# A Nanobody Against an Actinomycete Glutaredoxin

A tryptophan in a loop, just ahead of a pair of cysteines, was the most distinctive residue of the binding site on this glutaredoxin from Actinomycetes. The binder was a 120-residue nanobody, numbered here sequentially along its chain rather than by an antibody scheme.

Target sequence: MKLRVFGSDWCRDCRRTKAQLDELGIAYEYLDVATDPALADEAETIAGRKNIPVVVYPDGSHQVEPSNAEVEAALKANGLL

Starting nanobody: QVQLQESGGGLVQPGGSLRLSCTASESIFNSYSMGWYRQISGKERELVARIISINGKIDYSDSVKGRFTITRDNTKNTVYLQMNSLKRGDTAVYYCNAFTLGDSSFENIWGQGTQVTVSS

All structures and binding changes described here were computed predictions, not experimental observations. Each design was made from, and compared with, the best one so far, called the template.

## The CDR3 loop

Phe99→Arg, in the binder's CDR3, probably gave a far worse binder. The phenylalanine had rested on the target's helical Val33 and Ala34, and with arginine no reliable complex emerged. These nonpolar side chains presumably offered a charged group nothing in return for the water it would shed.

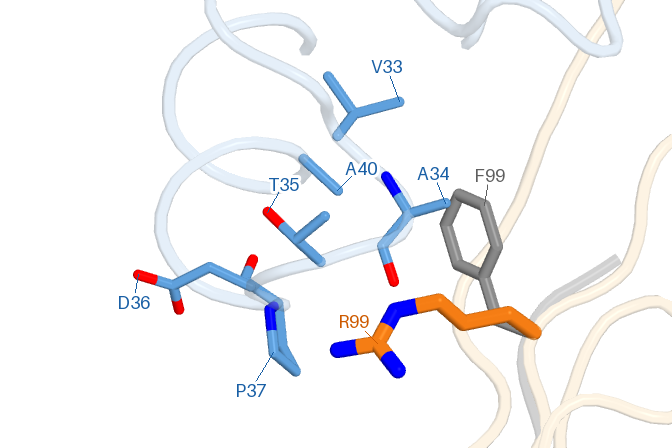
Phe99→Arg, overlaid on the earlier pose near target Val33 and Ala34, with the old side chain gray, the new one orange and target residues blue. Dashes in these pictures mark polar contacts in a single prediction; the text counts only contacts that most of the models share.

Ile58→Thr/Leu101→Phe was predicted to be roughly binding-neutral. Position 58, in CDR2, made no lasting target contact with either residue. In CDR3, Leu101 had lain against target Ser8 and Trp10, whereas phenylalanine reached Trp10, Cys11 and Ile52. The binder's Ile54 meanwhile lost touch with Trp10, so gains and losses may have cancelled. The template stayed unchanged.

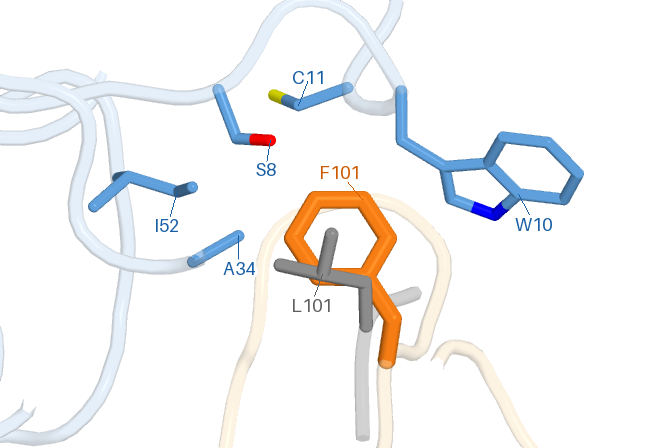
Leu101→Phe beside target Ser8, Trp10, Cys11 and Ile52.

The predicted consequence of Ser104→Pro was greatly weakened binding. This CDR3 serine had hydrogen-bonded to target Asn51 and Glu65 and paired its backbone with that of target Ile52. The variant found no dependable pose. Proline lacks both a hydroxyl and a backbone NH, and was probably ill suited to this polar network.

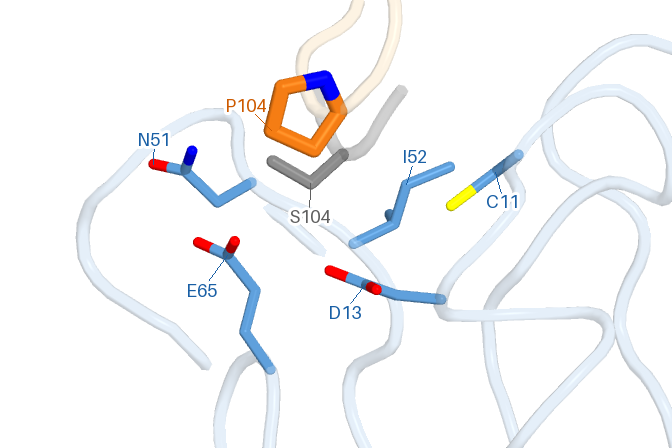
Ser104→Pro near target Asn51, Ile52 and Glu65.

## CDR1 and CDR3 at the target's loops and helices

Tyr32→Leu, in CDR1, yielded a binder expected to grip far less firmly than the template. The tyrosine had lain against target Trp10 and Ala34, and the leucine variant could not be placed with confidence. A greasy, branched side chain was apparently no replacement for the flat phenol.

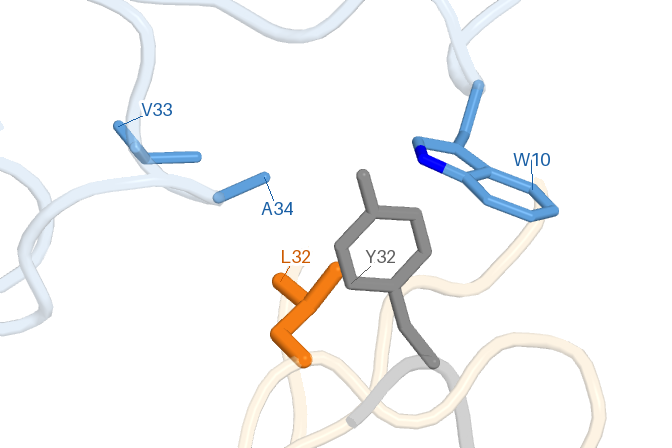
Tyr32→Leu beside target Trp10, Val33 and Ala34.

With Phe106→Pro, modelled binding got much worse. This CDR3 phenylalanine had touched target Ala40, Lys50, Asn51 and Ile52 while forming a backbone hydrogen bond with that lysine. No credible complex remained, plausibly because proline removed a large packing surface and also constrained the backbone.

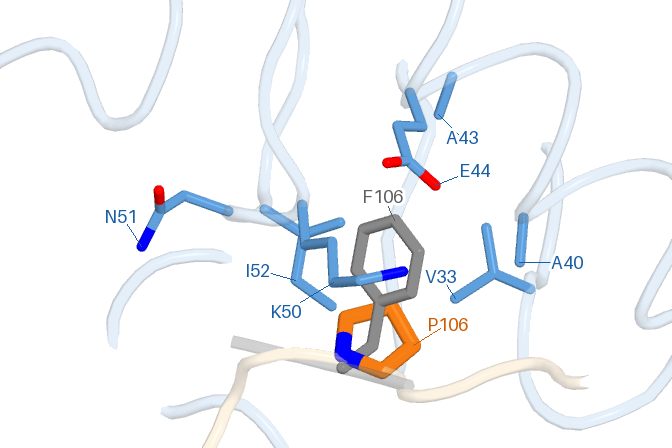
Phe106→Pro among target Ala40, Lys50, Asn51 and Ile52.

Once Tyr32→Met was introduced, the nanobody became a much weaker binder in the predictions. As with leucine, no trustworthy pose survived. Methionine's flexibility evidently did not let it reproduce the tyrosine's fit against target Trp10 and Ala34.

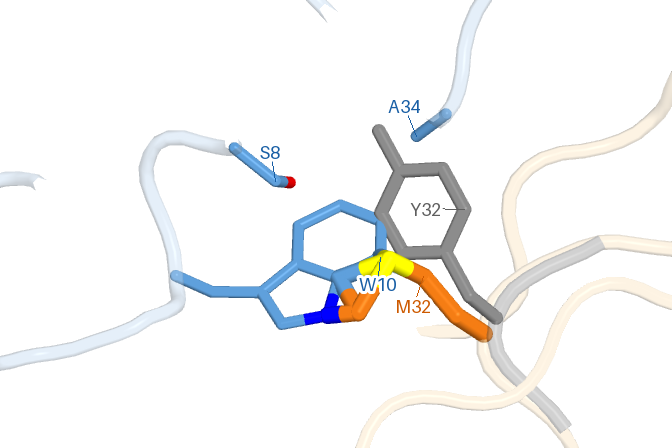
Tyr32→Met near target Ser8, Trp10 and Ala34.

Ser105→Lys/Phe106→Trp, both in CDR3, probably made a better binder, and the pair became part of the template. Ser105 had only grazed the target, whereas the new lysine leaned on target Lys50. Trp106 kept the backbone bond and most of phenylalanine's contacts, giving up Asn51 but reaching Glu44 in the target helix. The binder's Ser104 now bonded to target Asn51 through its side chain instead of its backbone, and the binder's Glu107 added packing to its salt bridge with target Lys50. The larger ring may have filled the space between helix and loop more fully, but neither substitution was tested alone.

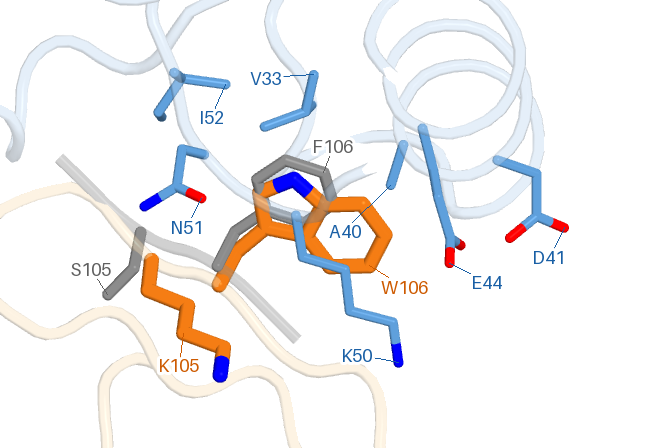
Ser105→Lys/Phe106→Trp beside target Ala40, Glu44, Lys50 and Ile52.

Tyr32→Phe was a loss for predicted binding. The ring still met target Trp10 and Ala34, so the contacts did not explain the decline. The missing hydroxyl seemed to matter, although no hydrogen bond from it to the target had been identified.

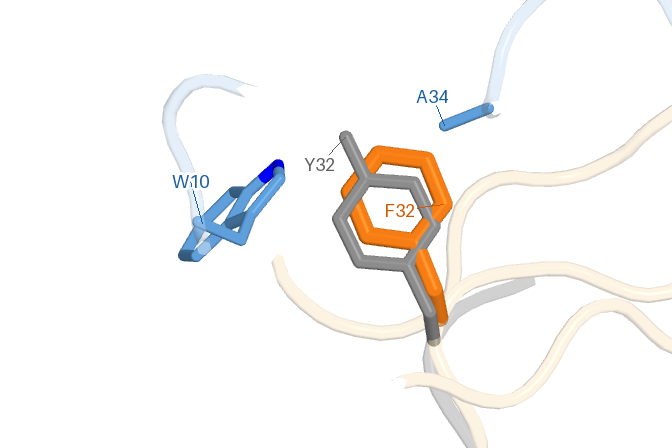
Tyr32→Phe next to target Trp10 and Ala34.

The computed consequence of Asp103→Gly was strengthened binding, and the glycine was carried forward. Both residues at this CDR3 position merely brushed target Cys11. Elsewhere, the binder's Trp106 gained contact with target Asn51, while its Lys105 slipped away from target Lys50. The benefit was probably indirect: glycine may have let the loop settle more easily, or removing the charge may have helped.

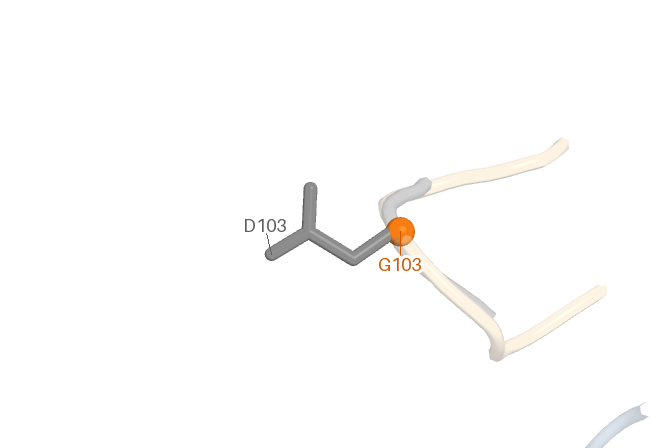
Asp103→Gly, with no target residue close enough to be drawn.

Ile54→Ala/Phe99→Tyr yielded a nanobody predicted to hold the target far less firmly, with no convincing pose. Alanine shortened a CDR2 side chain that had rested on target Trp10, and tyrosine brought a hydroxyl to the nonpolar contact with target Val33 and Ala34. Either could have been responsible.

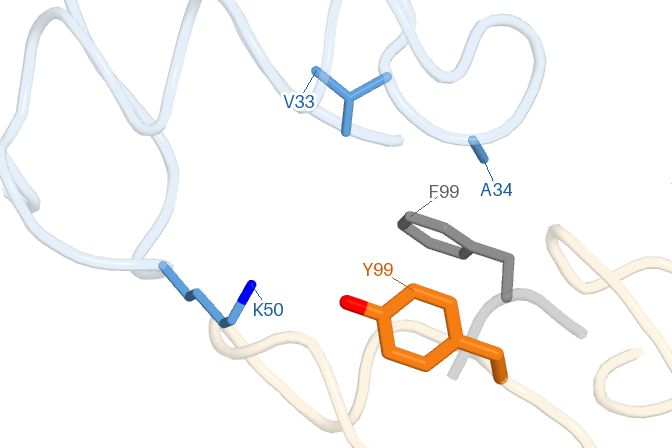
Phe99→Tyr near target Val33, Ala34 and Lys50.

## The segment from target Lys50 to Ile52, and the Trp10 loop

With Lys105→Arg, computed binding stayed about where it was, and lysine was retained. The lysine had only skimmed target Lys50 and Asn51, whereas arginine lay against Lys50. That added contact, between two positively charged residues, brought no evident benefit.

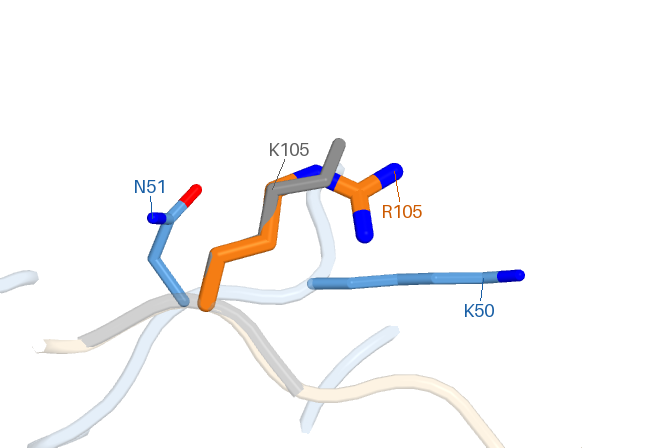
Lys105→Arg beside target Lys50 and Asn51.

Once Lys105→Gln/Trp106→Gln was introduced, the design was expected to bind far more weakly, and its placement became uncertain. Trp106 had spanned target Ala40, Glu44, Lys50, Asn51 and Ile52, while Lys105 had been marginal. Exchanging the indole for a smaller, polar amide was the likelier cause, though the two changes were not separated.

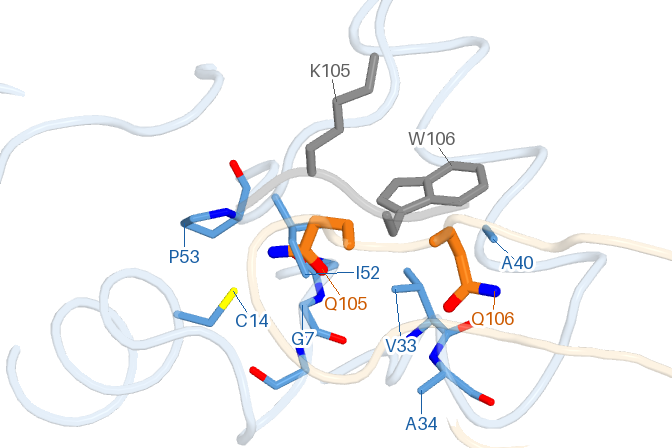
Lys105→Gln/Trp106→Gln, overlaid on the earlier pose near target Val33, Ala40 and Ile52.

Tyr32→Asn probably gave a worse binder. Asparagine touched target Trp10 but no longer Ala34, and the binder's Arg50 lost its hydrogen bond to the backbone of target Thr35. In CDR3, Trp106 left target Asn51, while both it and Lys105 gained interactions with target Lys50. A pose persisted, as it had not with leucine or methionine on the starting template, so position 32 could not be understood through hydrophobicity alone.

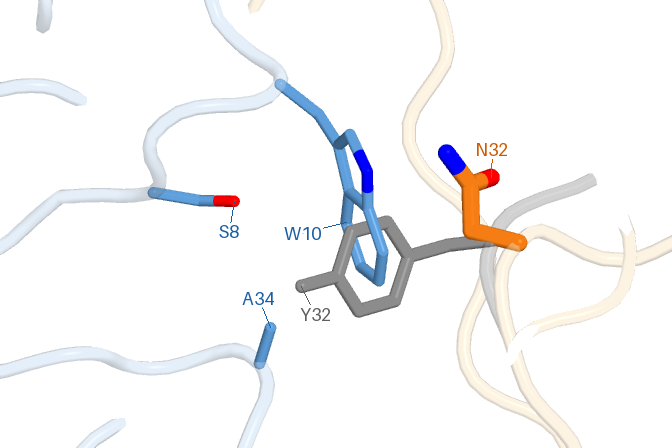
Tyr32→Asn near target Ser8, Trp10 and Ala34.

Ser104→Glu/Asn108→Val amounted to a large loss in modelled binding and left no reliable pose. Asn108, in CDR3, had been only loosely in touch with target Pro37 and Ala40. Glutamate replaced a serine bonded to target Asn51 and Glu65, so crowding and repulsion from Glu65 were plausible, although the valine could not be ruled out.

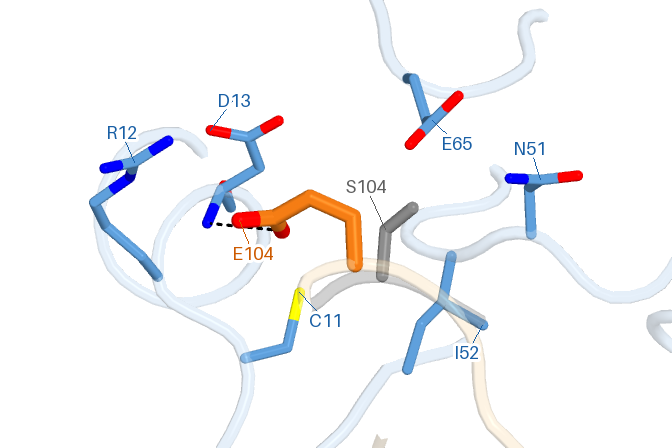
Ser104→Glu near target Asn51, Ile52 and Glu65.

The predicted result of Leu101→Ile was weakened binding. In this template, leucine touched target Trp10, Cys11 and Ile52, and isoleucine did the same, but the binder's Trp106 lost target Asn51. Branching next to the backbone, which neither leucine nor phenylalanine has, may have disturbed the loop.

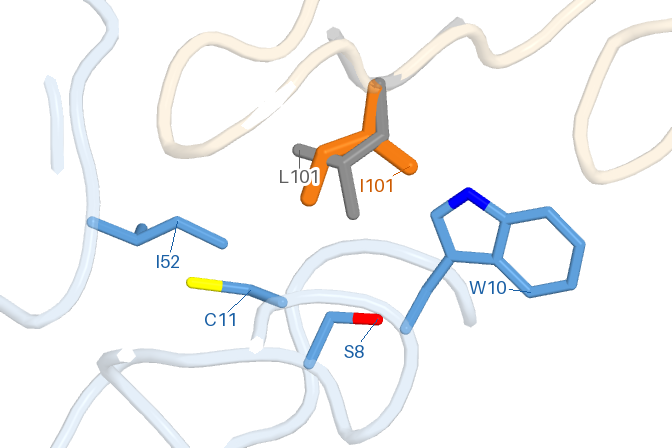
Leu101→Ile among target Ser8, Trp10, Cys11 and Ile52.

Tyr32→Trp produced a binder expected to grip less firmly than the template. The indole kept contact with target Trp10 but lost Ala34. Larger, smaller and nearly identical side chains had now all fallen short, suggesting a need for tyrosine's particular shape and polarity.

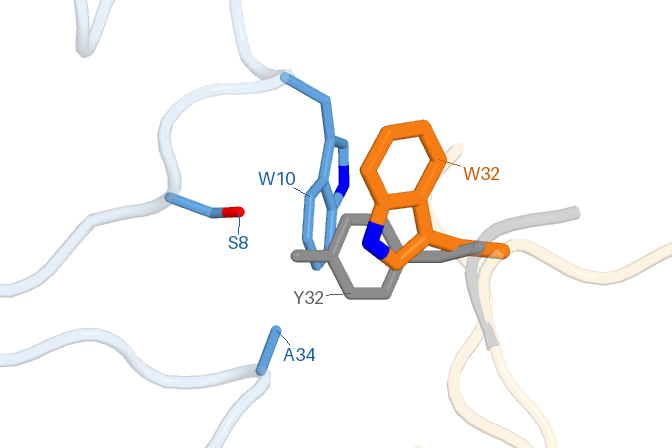
Tyr32→Trp beside target Ser8, Trp10 and Ala34.

As for Ser104→Tyr, computed binding got much worse. Tyrosine preserved the backbone pairing with target Ile52, but merely rested against Asn51 and Glu65, where serine had made hydrogen bonds. The binder's Trp106 also left Asn51, and new interactions of Lys105 and Trp106 with target Lys50 did not compensate. The site appeared to need a hydroxyl held close to the backbone.

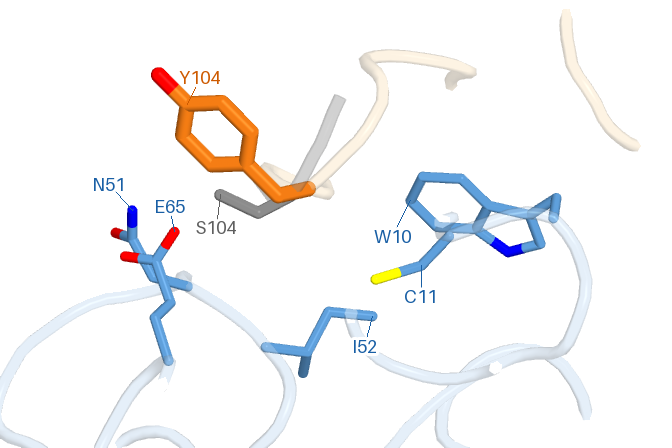
Ser104→Tyr near target Asn51, Ile52 and Glu65.

## CDR1 and CDR2 around target Trp10 and Thr35

Once Ser31→Leu/Arg50→Leu was introduced, the nanobody became a far weaker predicted binder with no well-defined pose. Ser31, in CDR1, had scarcely reached target Trp10. The binder's Arg50, in CDR2, had lain on target Thr35 and hydrogen-bonded to its backbone, a bond that leucine's side chain cannot make. That loss was a reasonable explanation, but added bulk at position 31 may have contributed.

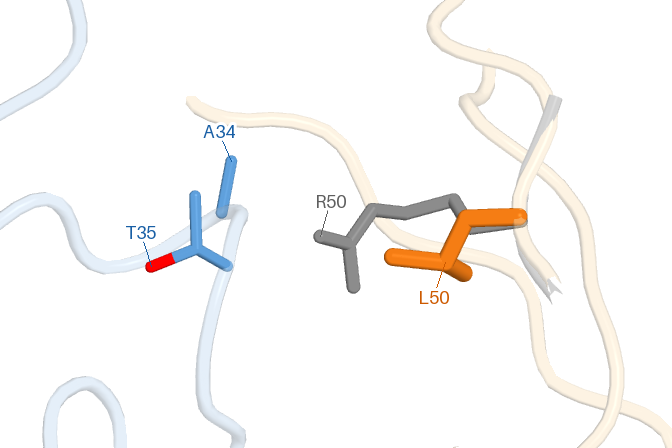
Arg50→Leu, overlaid on the earlier pose beside target Ala34 and Thr35.

Ile54→Arg probably gave a better binder, and it became the template. Both CDR2 side chains lay against target Trp10, so the contacts alone did not account for the gain. Arginine's flat, positively charged end can interact favorably with an indole face, which offered a possible explanation.

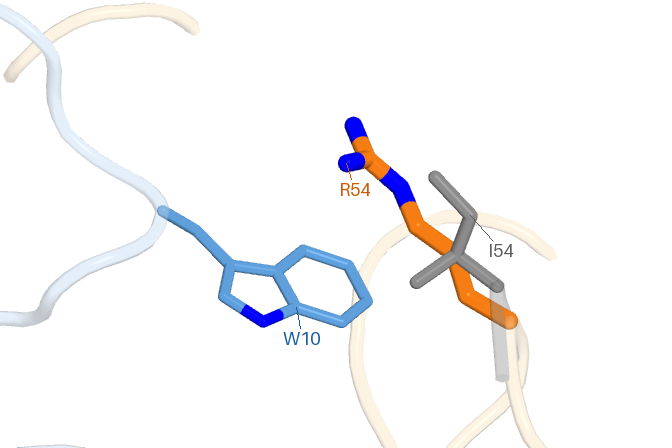
Ile54→Arg beside target Trp10.

## The interface as a whole

The best design carried Ile54→Arg/Asp103→Gly/Ser105→Lys/Phe106→Trp. It was predicted to bind far better than the starting nanobody, and its interface was modelled with confidence.

Final nanobody: QVQLQESGGGLVQPGGSLRLSCTASESIFNSYSMGWYRQISGKERELVARIISRNGKIDYSDSVKGRFTITRDNTKNTVYLQMNSLKRGDTAVYYCNAFTLGGSKWENIWGQGTQVTVSS

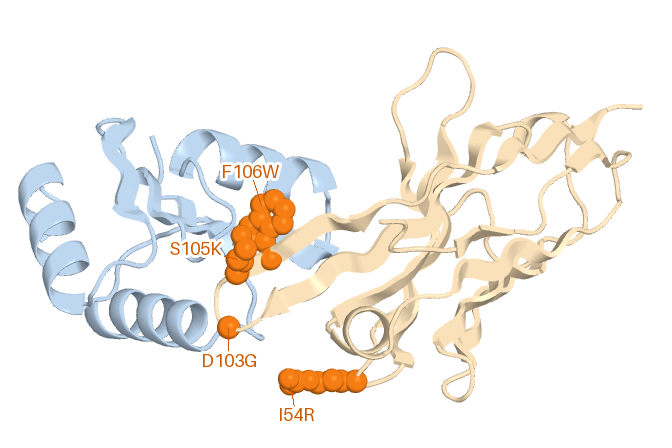
The final complex, with the target pale blue, the binder pale orange and the side chains that differ from the start as orange spheres.

The predictions favored surrounding target Trp10 with the binder's Tyr32, Ile52, Arg54 and Leu101. Tyrosine outperformed every alternative tried at 32, arginine was preferred to isoleucine at 54, and leucine to isoleucine at 101. Along the target helix, they favored nonpolar Phe99 over Val33 and Ala34, and retained the binder's Arg50 as a hydrogen-bond donor to Thr35. The framework residues Tyr37 and Trp110 covered target Pro37 but were never varied.

In CDR3, the predictions favored glycine at 103, a small hydrogen-bonding serine at 104 and a large aromatic residue at 106, with the backbones of the last two paired to target Ile52 and Lys50. The binder's Glu107 supplied a salt bridge to that lysine, and position 105 accepted lysine or arginine. The changes to avoid were a positive charge at 99, proline at 104 or 106, bulk at 104 and replacement of Tyr32. On the weaker evidence of paired substitutions, so were an acid facing target Glu65 and removal of the binder's Arg50.